An oxidoreductase that binds a dinucleotide offers a binder a demanding surface. The target here was an SDR family NAD(P)-dependent oxidoreductase from Parvularculaceae, a family whose glycine-rich loop near the N-terminus helps hold the cofactor. Around that loop the site mixed several kinds of chemistry. Arginines R11, R33, R84 and R149 supplied positive charge; M81, M135, L145, W180 and M185 offered greasy surface; S133, S142, Y148 and Q88 called for polar partners; and the loops exposed backbone groups. A binder had to satisfy all of these at once. Every structure and every binding outcome described below was computed, and none was measured.

Target sequence: MSSVLITGANRGIGLEFARQYAASGWTVHAACRQPHSAGELNALGGIRLHEIDVTDHNSIDALAAKIDEPIDVVIANAGVMGPRSDQQSFGSFDYEAWRAVMEVNLYGTVHTCEAFTPHLEKGDQKKLAVLSSKMGSIADTSGGLAHYRTSKTALNMAIMASAAGLAQKGIAAGIFHPGWVQTDMGGPSALITTEECVTGLRQQIAGLPVTAKPDFLTFDGEVLSW

The binder was an 84-residue helical miniprotein. Its second helix lay along the site, flanked by the first helix on one side and by a loop and the third helix on the other.

Starting binder sequence: SMTEEEQFAKLKELVGKFFNAIKDDDYKQYLNDFFISLDPDDPDQLEQLKDFAEDMKDLNGESDPEFARIAQELIDFLEELIAQ

Co-folded model of the target and the binder:
């Protein structure tokens, strides 16, 4: 039976990942900050709920130690937004807010990938999926929002810099931008649904090659500029 | 007076109007990333959305009064939800 670990599993794309993998008969390890309060996730049934705080590396390590079985797919989906736009603008940067964004989007995400590498090595599929954002593209940036953008750019580079080592372990890494997604809370009415986005992302994850140079991908396989 | 289902439907309507009124594609993408990342069980999620709407209103509201009205309508409703 195939297995997946999903961080940020109680919200948006993470919740839909959990729903679709469970419906497909996978073992789902769904991790979030407050699993006791994750009503929609609890209602899915067949989900193994876990607590994780990605800002606390000991919390990540504890979960990795607790799960003593192989994992086929790891989806590092936890993330946060930047502060108010004026706090992340040149001339008025709030450096404590910047550290907080980096703690989740970069350090917590990368350590999650590291901590579950042994589980991926024992899995059959060996897929590592990291949820980033087009906002992290240097080539396409229009400026502003520096805390959030740099957190996603740094994440992209951290995975790219690690890709050769991951490939030597047989791990296929992917860096993803989900696209324009309409969620339960809102979003563009003319764009894809969360269901369509996650269906596409699952397909792209399953097709990831083992490579020292992963691509920056959308849900439908379009390659984005770095 | 309003049920939770009715509150959610009104919230979705106001968020949709707000999203569509943003003219800068980068800020639309940033708000979309926000929706993707929302934790429905985070007790602060409504406050986070309100803070985002206030930020956008402060950025663009003087130059775009229609956007300011749409943003304020969302902010006001979020304040009602947070207070209950």
């Amino acid at each position: 039976m195939s297995s997946v670990l999903i961080t940020g599993a109680n919200r948006g794309i993470g919740l839909e990942f959990a729903r679709q993998y469970a419906a497909s008969g996978w073992t789902v390890h769904a991790a979030c900050r407050q699993p006791h309060s994750a009503g929609e996730l609890n209602a899915l049934g067949g989900i193994r709920l876990h607590e994780i705080d990605v800002t606390d590396h000991n919390s990540i390590d504890a979960l990795a130690a607790k799960i003593d079985e192989p994992i086929d797919v790891v989806i590092a989906n936890a993330g946060v937004m930047g502060p108010r736009s004026d706090q992340q603008s040149f001339g008025s940067f709030d450096y404590e807010a910047w550290r907080a964004v980096m703690e989740v989007n970069l350090y917590g995400t990368v350590h999650t990938c590291e901590a579950f590498t042994p589980h991926l090595e024992k899995g059959d599929q060996k897929k590592l999926a990291v949820l980033s954002s087009k906002m992290g593209s240097i080539a396409d940036t229009s400026g502003g929002l520096a805390h959030y953008r740099t957190s996603k750019t740094a994440l992209n580079m951290a995975i790219m810099a690690s890709a050769a080592g991951l490939a030597q372990k047989g791990i296929a890494a992917g860096i993803f931008h989900p696209g324009w997604v309409q969620t339960d809370m809102g979003g563009p009415s003319a764009l894809i649904t969360t269901e369509e986005c996650v269906t596409g992302l699952r397909q792209q994850i399953a097709g990831l090659p083992v490579t020292a140079k992963p691509d920056f991908l959308t849900f439908d396989g379009e390659v984005l500029s770095w | 007076s309003m049920t939770e289902e009715e509150q959610f439907a009104k919230l979705k309507e106001l968020v949709g109007k707000f999203f569509n009124a943003i003219k800068d594609d980068d800020y639309k993408q940033y708000l979309n990333d926000f929706f993707i990342s929302l934790d429905p069980d985070d007790p602060d999620q409504l406050e986070q959305l309100k803070d985002f709407a206030e930020d956008m209103k402060d950025l663009n509201g003087e130059s775009d009064p229609e956007f300011a009205r749409i943003a304020q309508e969302l902010i006001d409703f979020l304040e009602e939800l947070i207070a209950q």

Trial 1 took the starting design as its template and made the replacement D26S. Binder D26, on helix 2, hydrogen-bonded to target S142 and formed a salt bridge with target R149. With D26S swapped in, the binder was predicted to bind just like the template, which therefore stayed as it was. The new S26 still hydrogen-bonded to both S142 and R149. Those retained polar contacts may have made up for the lost charge.

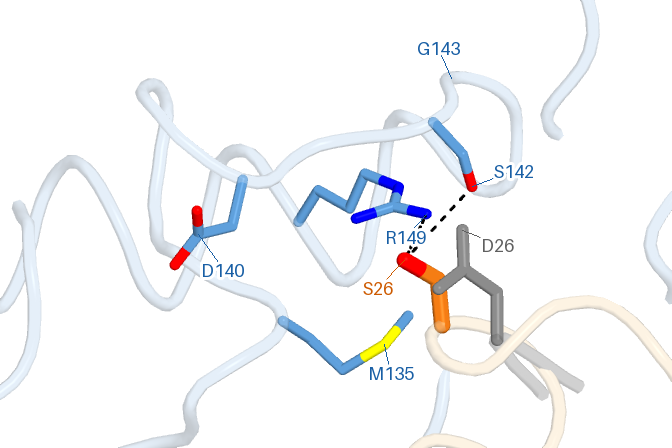
Close-up of D26S, with the old binder side chain in gray, the new one in orange and target residues M135, D140, S142, G143 and R149 in blue. Here and below, any dashes link polar atoms that lie close in one sampled model; a bond that most other predictions lack is treated as absent in the text.

Trial 2 paired Q29L with D55V. Binder Q29, on helix 2, packed against target M135 and H177. Binder D55, on helix 3, lay against R84 and S85 and hydrogen-bonded to S85, including its backbone. Edited in this way, the binder was predicted to hold the target less strongly, and the template was kept. L29 spread over K134, M135, H177 and W180, but V55 lost the bonds to S85 and packed on D86 instead. Binder Y30 also lost its bond to the backbone of G82. Valine cannot replace aspartate's hydrogen bonds, which fits the result, though the pair was never separated.

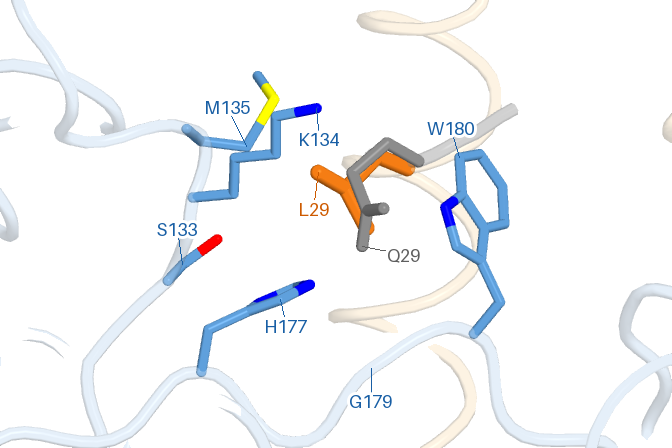
Close-up of Q29L with target residues S133, K134, M135, H177, G179 and W180.

Trial 3 made the replacement Y30W. Binder Y30, in the middle of helix 2, packed among target M81, M135, L145 and Y148, and hydrogen-bonded to Q88 and to the backbone of G82. Judged against the template, the Y30W variant's predicted hold on the target was looser, so tyrosine remained. W30 kept all four packing partners and bonded to the backbone of M81, but the bonds to Q88 and G82 were gone. The loss of tyrosine's polar contacts probably mattered more than the extra aromatic bulk.

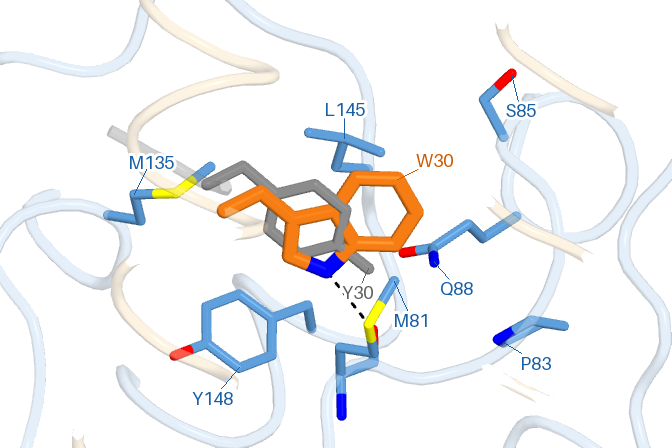
Close-up of Y30W with target residues M81, P83, S85, Q88, M135, L145 and Y148.

Trial 4 made the replacement Q45S on helix 3, where Q45 had no steady contact with the target. The predicted consequence for complex formation was no difference, and the template did not change. S45 made no steady contact either, as might be expected of a small polar exchange away from the interface.

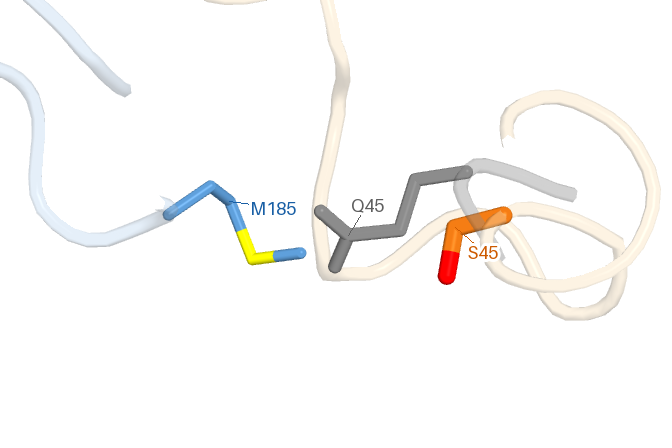
Close-up of Q45S with target residue M185.

Trial 5 combined D33S with D41W. Binder D33, on helix 2, hydrogen-bonded to target S133 and Y148 and packed on M81 and Y148; binder D41, in the loop after that helix, packed on target A38. The pair was likely a setback, by prediction, and neither replacement was carried forward. S33 kept only slight contact with S133 and Y148. W41 packed on the target's S37, and its backbone bonded to Q34, while the whole binder settled in a shifted pose. Serine's shorter, uncharged side chain may have been a poor substitute at position 33, but the tryptophan could equally have been at fault.

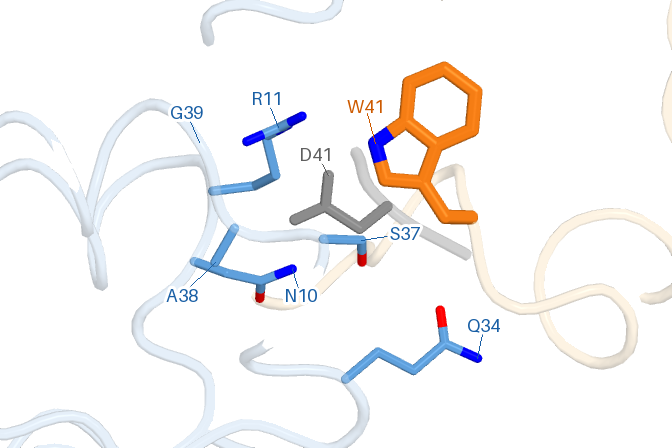
Close-up of D41W with target residues N10, R11, Q34, S37, A38 and G39.

Trial 6 made the replacement L38F, in the same loop. Binder L38 came only lightly near target R11, G12 and M185. The replacement was predicted to make the binder hold the target better, and L38F was carried into the template. F38 now packed firmly on M185. Elsewhere, binder Q29 reached K134, I36 formed a backbone-to-backbone bond with I13, and F52 packed on M81, while D33 lost its packing on M81. The larger aromatic ring probably gave the methionine a better nonpolar partner.

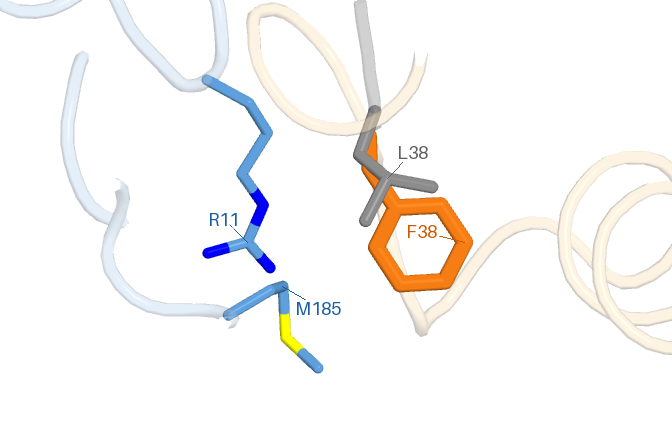
Close-up of L38F with target residues R11 and M185.

Trial 7 joined S37A, at the end of helix 2, with D58G on helix 3. Binder S37 lay loosely near target R11 and G79, whereas D58 formed a salt bridge with R84. With both swapped in, the binder was predicted to end up weaker, and the template with F38 stood. The backbone of A37 bonded to R11, but G58 touched nothing steadily, and neighboring binder D55 also lost its salt bridge with R84. Removing negative charge opposite an arginine is a plausible cause, although the two replacements were not tested apart.

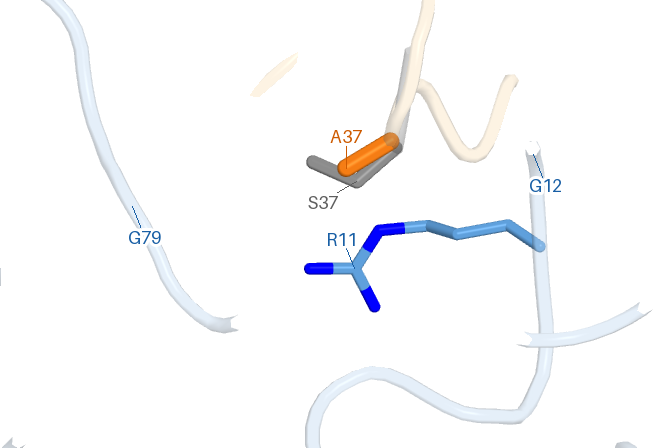
Close-up of S37A with target residues R11, G12 and G79.

Trial 8 returned to the center of helix 2 with Y30F. Tyrosine there still packed on target M81, M135, L145 and Y148 and bonded to Q88 and the backbone of G82. Edited by Y30F, the binder was predicted to bind the target far less strongly, so Y30 was retained. F30 packed on M81, L145 and Y148 but made neither hydrogen bond, and its packing on M135 was lost. Phenylalanine differs from tyrosine only by lacking the hydroxyl, so the missing polar contacts are the likeliest explanation.

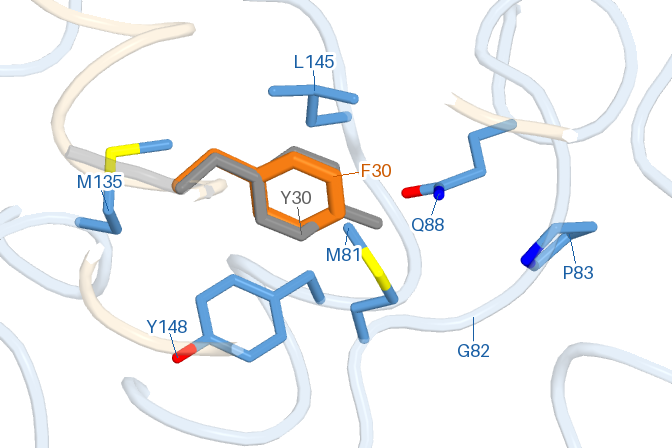
Close-up of Y30F with target residues M81, G82, P83, Q88, M135, L145 and Y148.

Trial 9 paired F18L, on helix 1, with S37N. Binder F18 had no steady contact with the target, and S37 only grazed R11 and G79. Judged against the template, this variant's predicted hold was firmer, and both replacements were carried forward. L18 still touched nothing steadily. N37 hydrogen-bonded to target N77 and to the backbones of I13 and G14; binder D26 gained packing on M135 and Q29 a bond to H177, while helix 1 gave up contacts with M185 and G187. Asparagine's longer polar side chain may have helped, but the pairing leaves its share unproven.

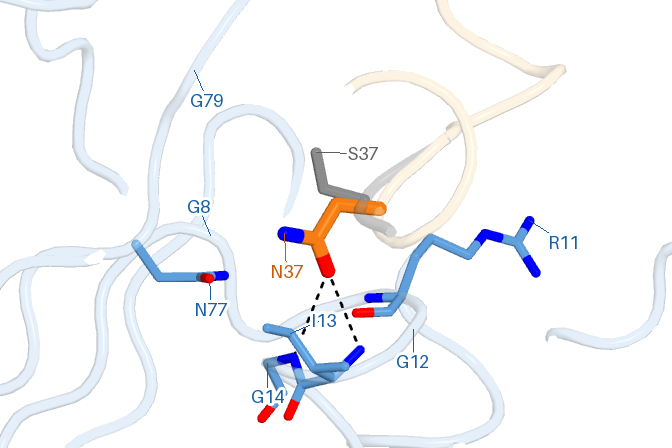
Close-up of S37N with target residues G8, R11, G12, I13, G14, N77 and G79.

Trial 10 combined D51M and S63A, both on helix 3. Binder D51 had only a glancing contact with target R84, and S63 had no steady contact. The predicted consequence for complex formation was a gain, and the template took on both. M51 packed on P83 and R84, and binder Q48 gained a bond to the backbone of M81; A63 remained without steady contact. Methionine's long, nonpolar side chain probably covered this surface better than the short aspartate had, though S63A was not tested alone.

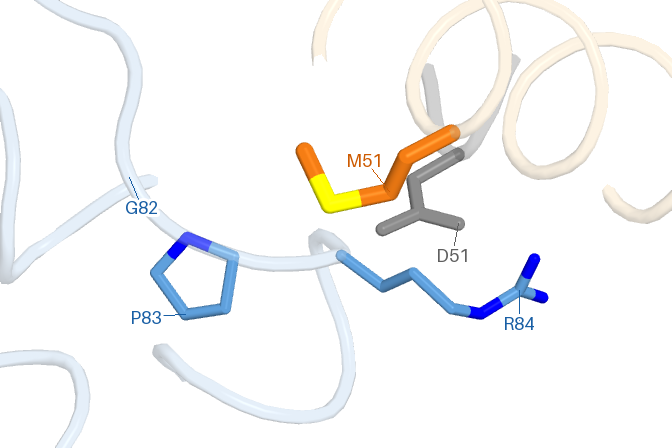
Close-up of D51M with target residues G82, P83 and R84.

Trial 11 made the replacement K12H on helix 1. Binder K12 lay loosely beside target T183 and D184. The replacement was likely a wash, by prediction, and lysine stayed in the template. H12 bonded to the backbone of T183 and packed on D184, yet these added contacts brought no predicted benefit, and nothing in the contacts explains why.

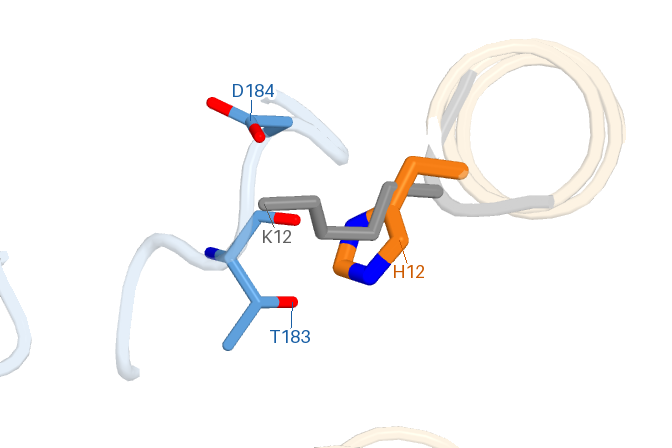
Close-up of K12H with target residues T183 and D184.

Trial 12 joined D25P, at the start of helix 2, with N37S. Binder D25 only grazed target W180, while N37 held its bonds to N77 and to the backbones of I13 and G14. The pair was predicted to make the binder hold the target no differently, and the template kept D25 and N37. P25 still grazed W180. S37 dropped to loose contact with R11, G12, I13 and N77, while binder N32 gained a bond to the backbone of G179. Losing the asparagine's bonds without a predicted penalty casts doubt on how much they contributed, unless D25P offset the loss.

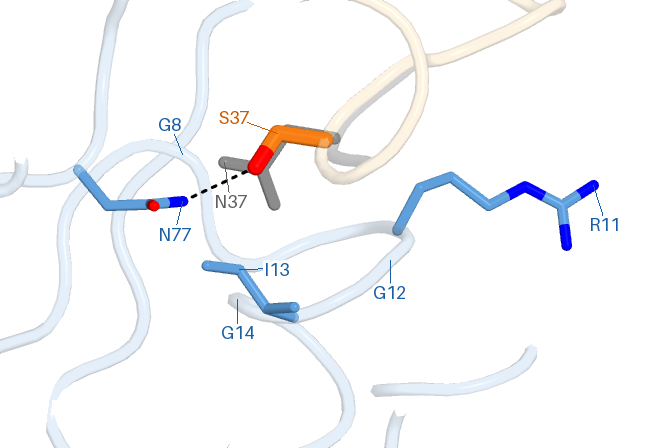
Close-up of N37S with target residues G8, R11, G12, I13, G14 and N77.

Trial 13 paired F34I, on helix 2, with D42W, in the following loop. Binder F34 packed on target M81, and D42 formed a salt bridge with R33. With these swapped in, the binder was predicted to end up far weaker, and neither was kept. I34 still packed on M81, and W42 lay against R33 without the charge pairing; binder Q48 lost its bond to the backbone of M81. The missing negative charge opposite R33 is a reasonable suspect, but the two effects cannot be separated.

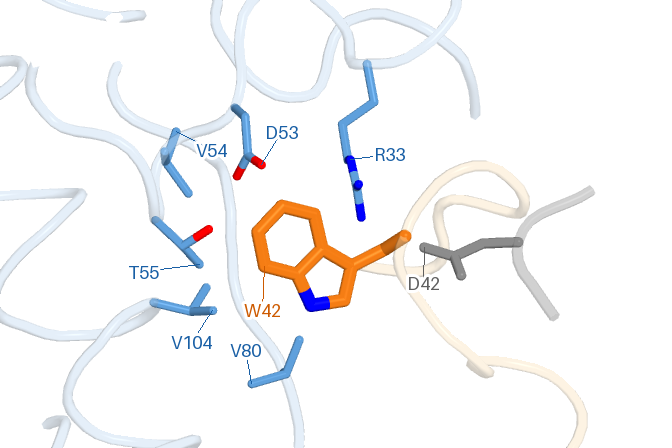
Close-up of D42W, with the old binder laid onto the new pose and target residues R33, D53, V54, T55, V80 and V104.

Trial 14 combined E13D, on helix 1, with D26N. Binder E13 had no steady contact; D26 packed on target M135, bonded to S142 and formed a salt bridge with R149. Edited in this way, the binder was predicted to hold the target just as strongly, and the template was unchanged. D13 remained without steady contact, while N26 bonded to S142 and R149 without the salt bridge. As with the earlier serine, a polar side chain seemed able to serve here without a charge.

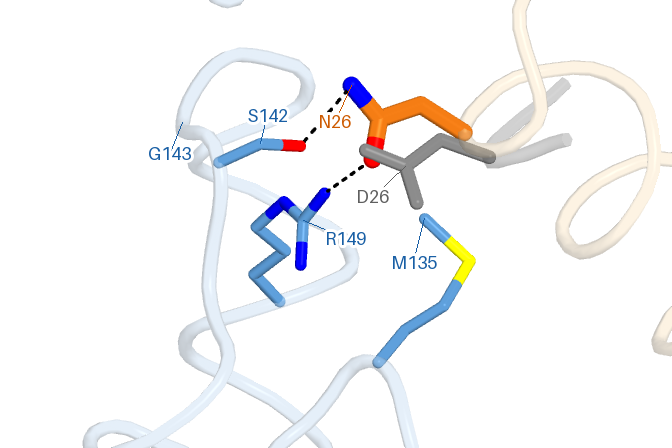
Close-up of D26N with target residues M135, S142, G143 and R149.

Trial 15 paired F35L with I36Q, both on helix 2. Binder F35 packed on target T183; I36 packed on I13, P178 and V181 and shared a backbone-to-backbone bond with I13. Judged against the template, the variant's predicted hold was neither firmer nor looser, and the template kept F35 and I36. L35 moved its packing to M185. Q36 preserved all of isoleucine's contacts and added a bond to the backbone of G179. The contacts alone do not show why these additions brought no predicted gain.

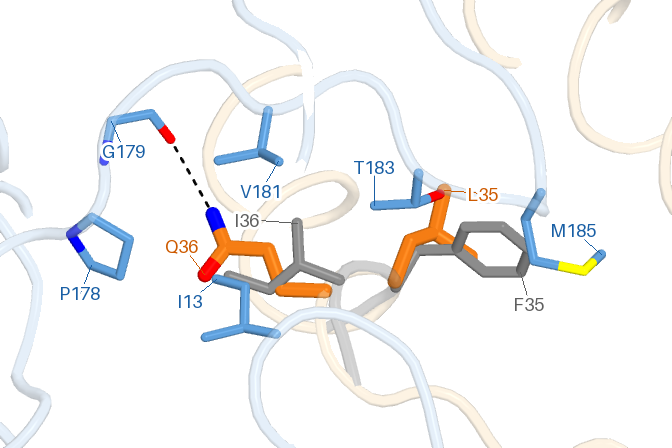
Close-up of F35L and I36Q with target residues I13, P178, G179, V181, T183 and M185.

The best design was therefore the template from trial 10, carrying L38F, F18L, S37N, D51M and S63A. It was predicted to bind far better than the starting design.

Best binder sequence: SMTEEEQFAKLKELVGKLFNAIKDDDYKQYLNDFFINFDPDDPDQLEQLKMFAEDMKDLNGEADPEFARIAQELIDFLEELIAQ

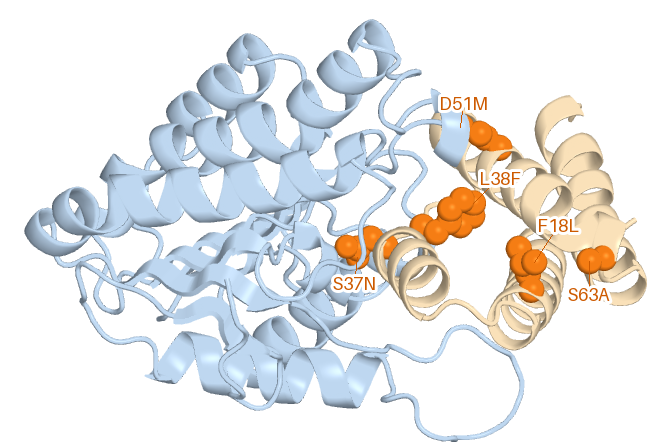
The whole final complex, with the target in pale blue, the binder in pale orange and the side chains that differ from the start as orange spheres.

What this target wanted, according to the predictions, was first of all a tyrosine at binder position 30. It needed both its aromatic face, for M81, L145 and Y148, and its polar contacts with Q88 and G82; tryptophan and phenylalanine, each tested alone, both fell short. Position 38 favored a large aromatic side chain against M185. Position 51 appeared to favor a long nonpolar one over P83 and R84, though that gain came with a second replacement.

Acids at positions 33, 42, 55 and 58 met S133 and Y148, R33, S85 and R84, and R84 respectively. The predictions favored keeping them, with some doubt, since each was lost only alongside another change. Position 26 was more forgiving: it needed a polar side chain for S142 and R149, but not necessarily a charged one. Asparagine at position 37 accompanied a gain, yet serine there, together with D25P, was predicted to do as well. Positions 12 and 45 showed little sensitivity to the replacements tried.

The predictions advised against stripping polar groups from the center of helix 2, and against giving up acids that face the target's arginines without a good replacement contact. They also cautioned against counting contacts as gains in themselves, since several variants added them without any predicted improvement.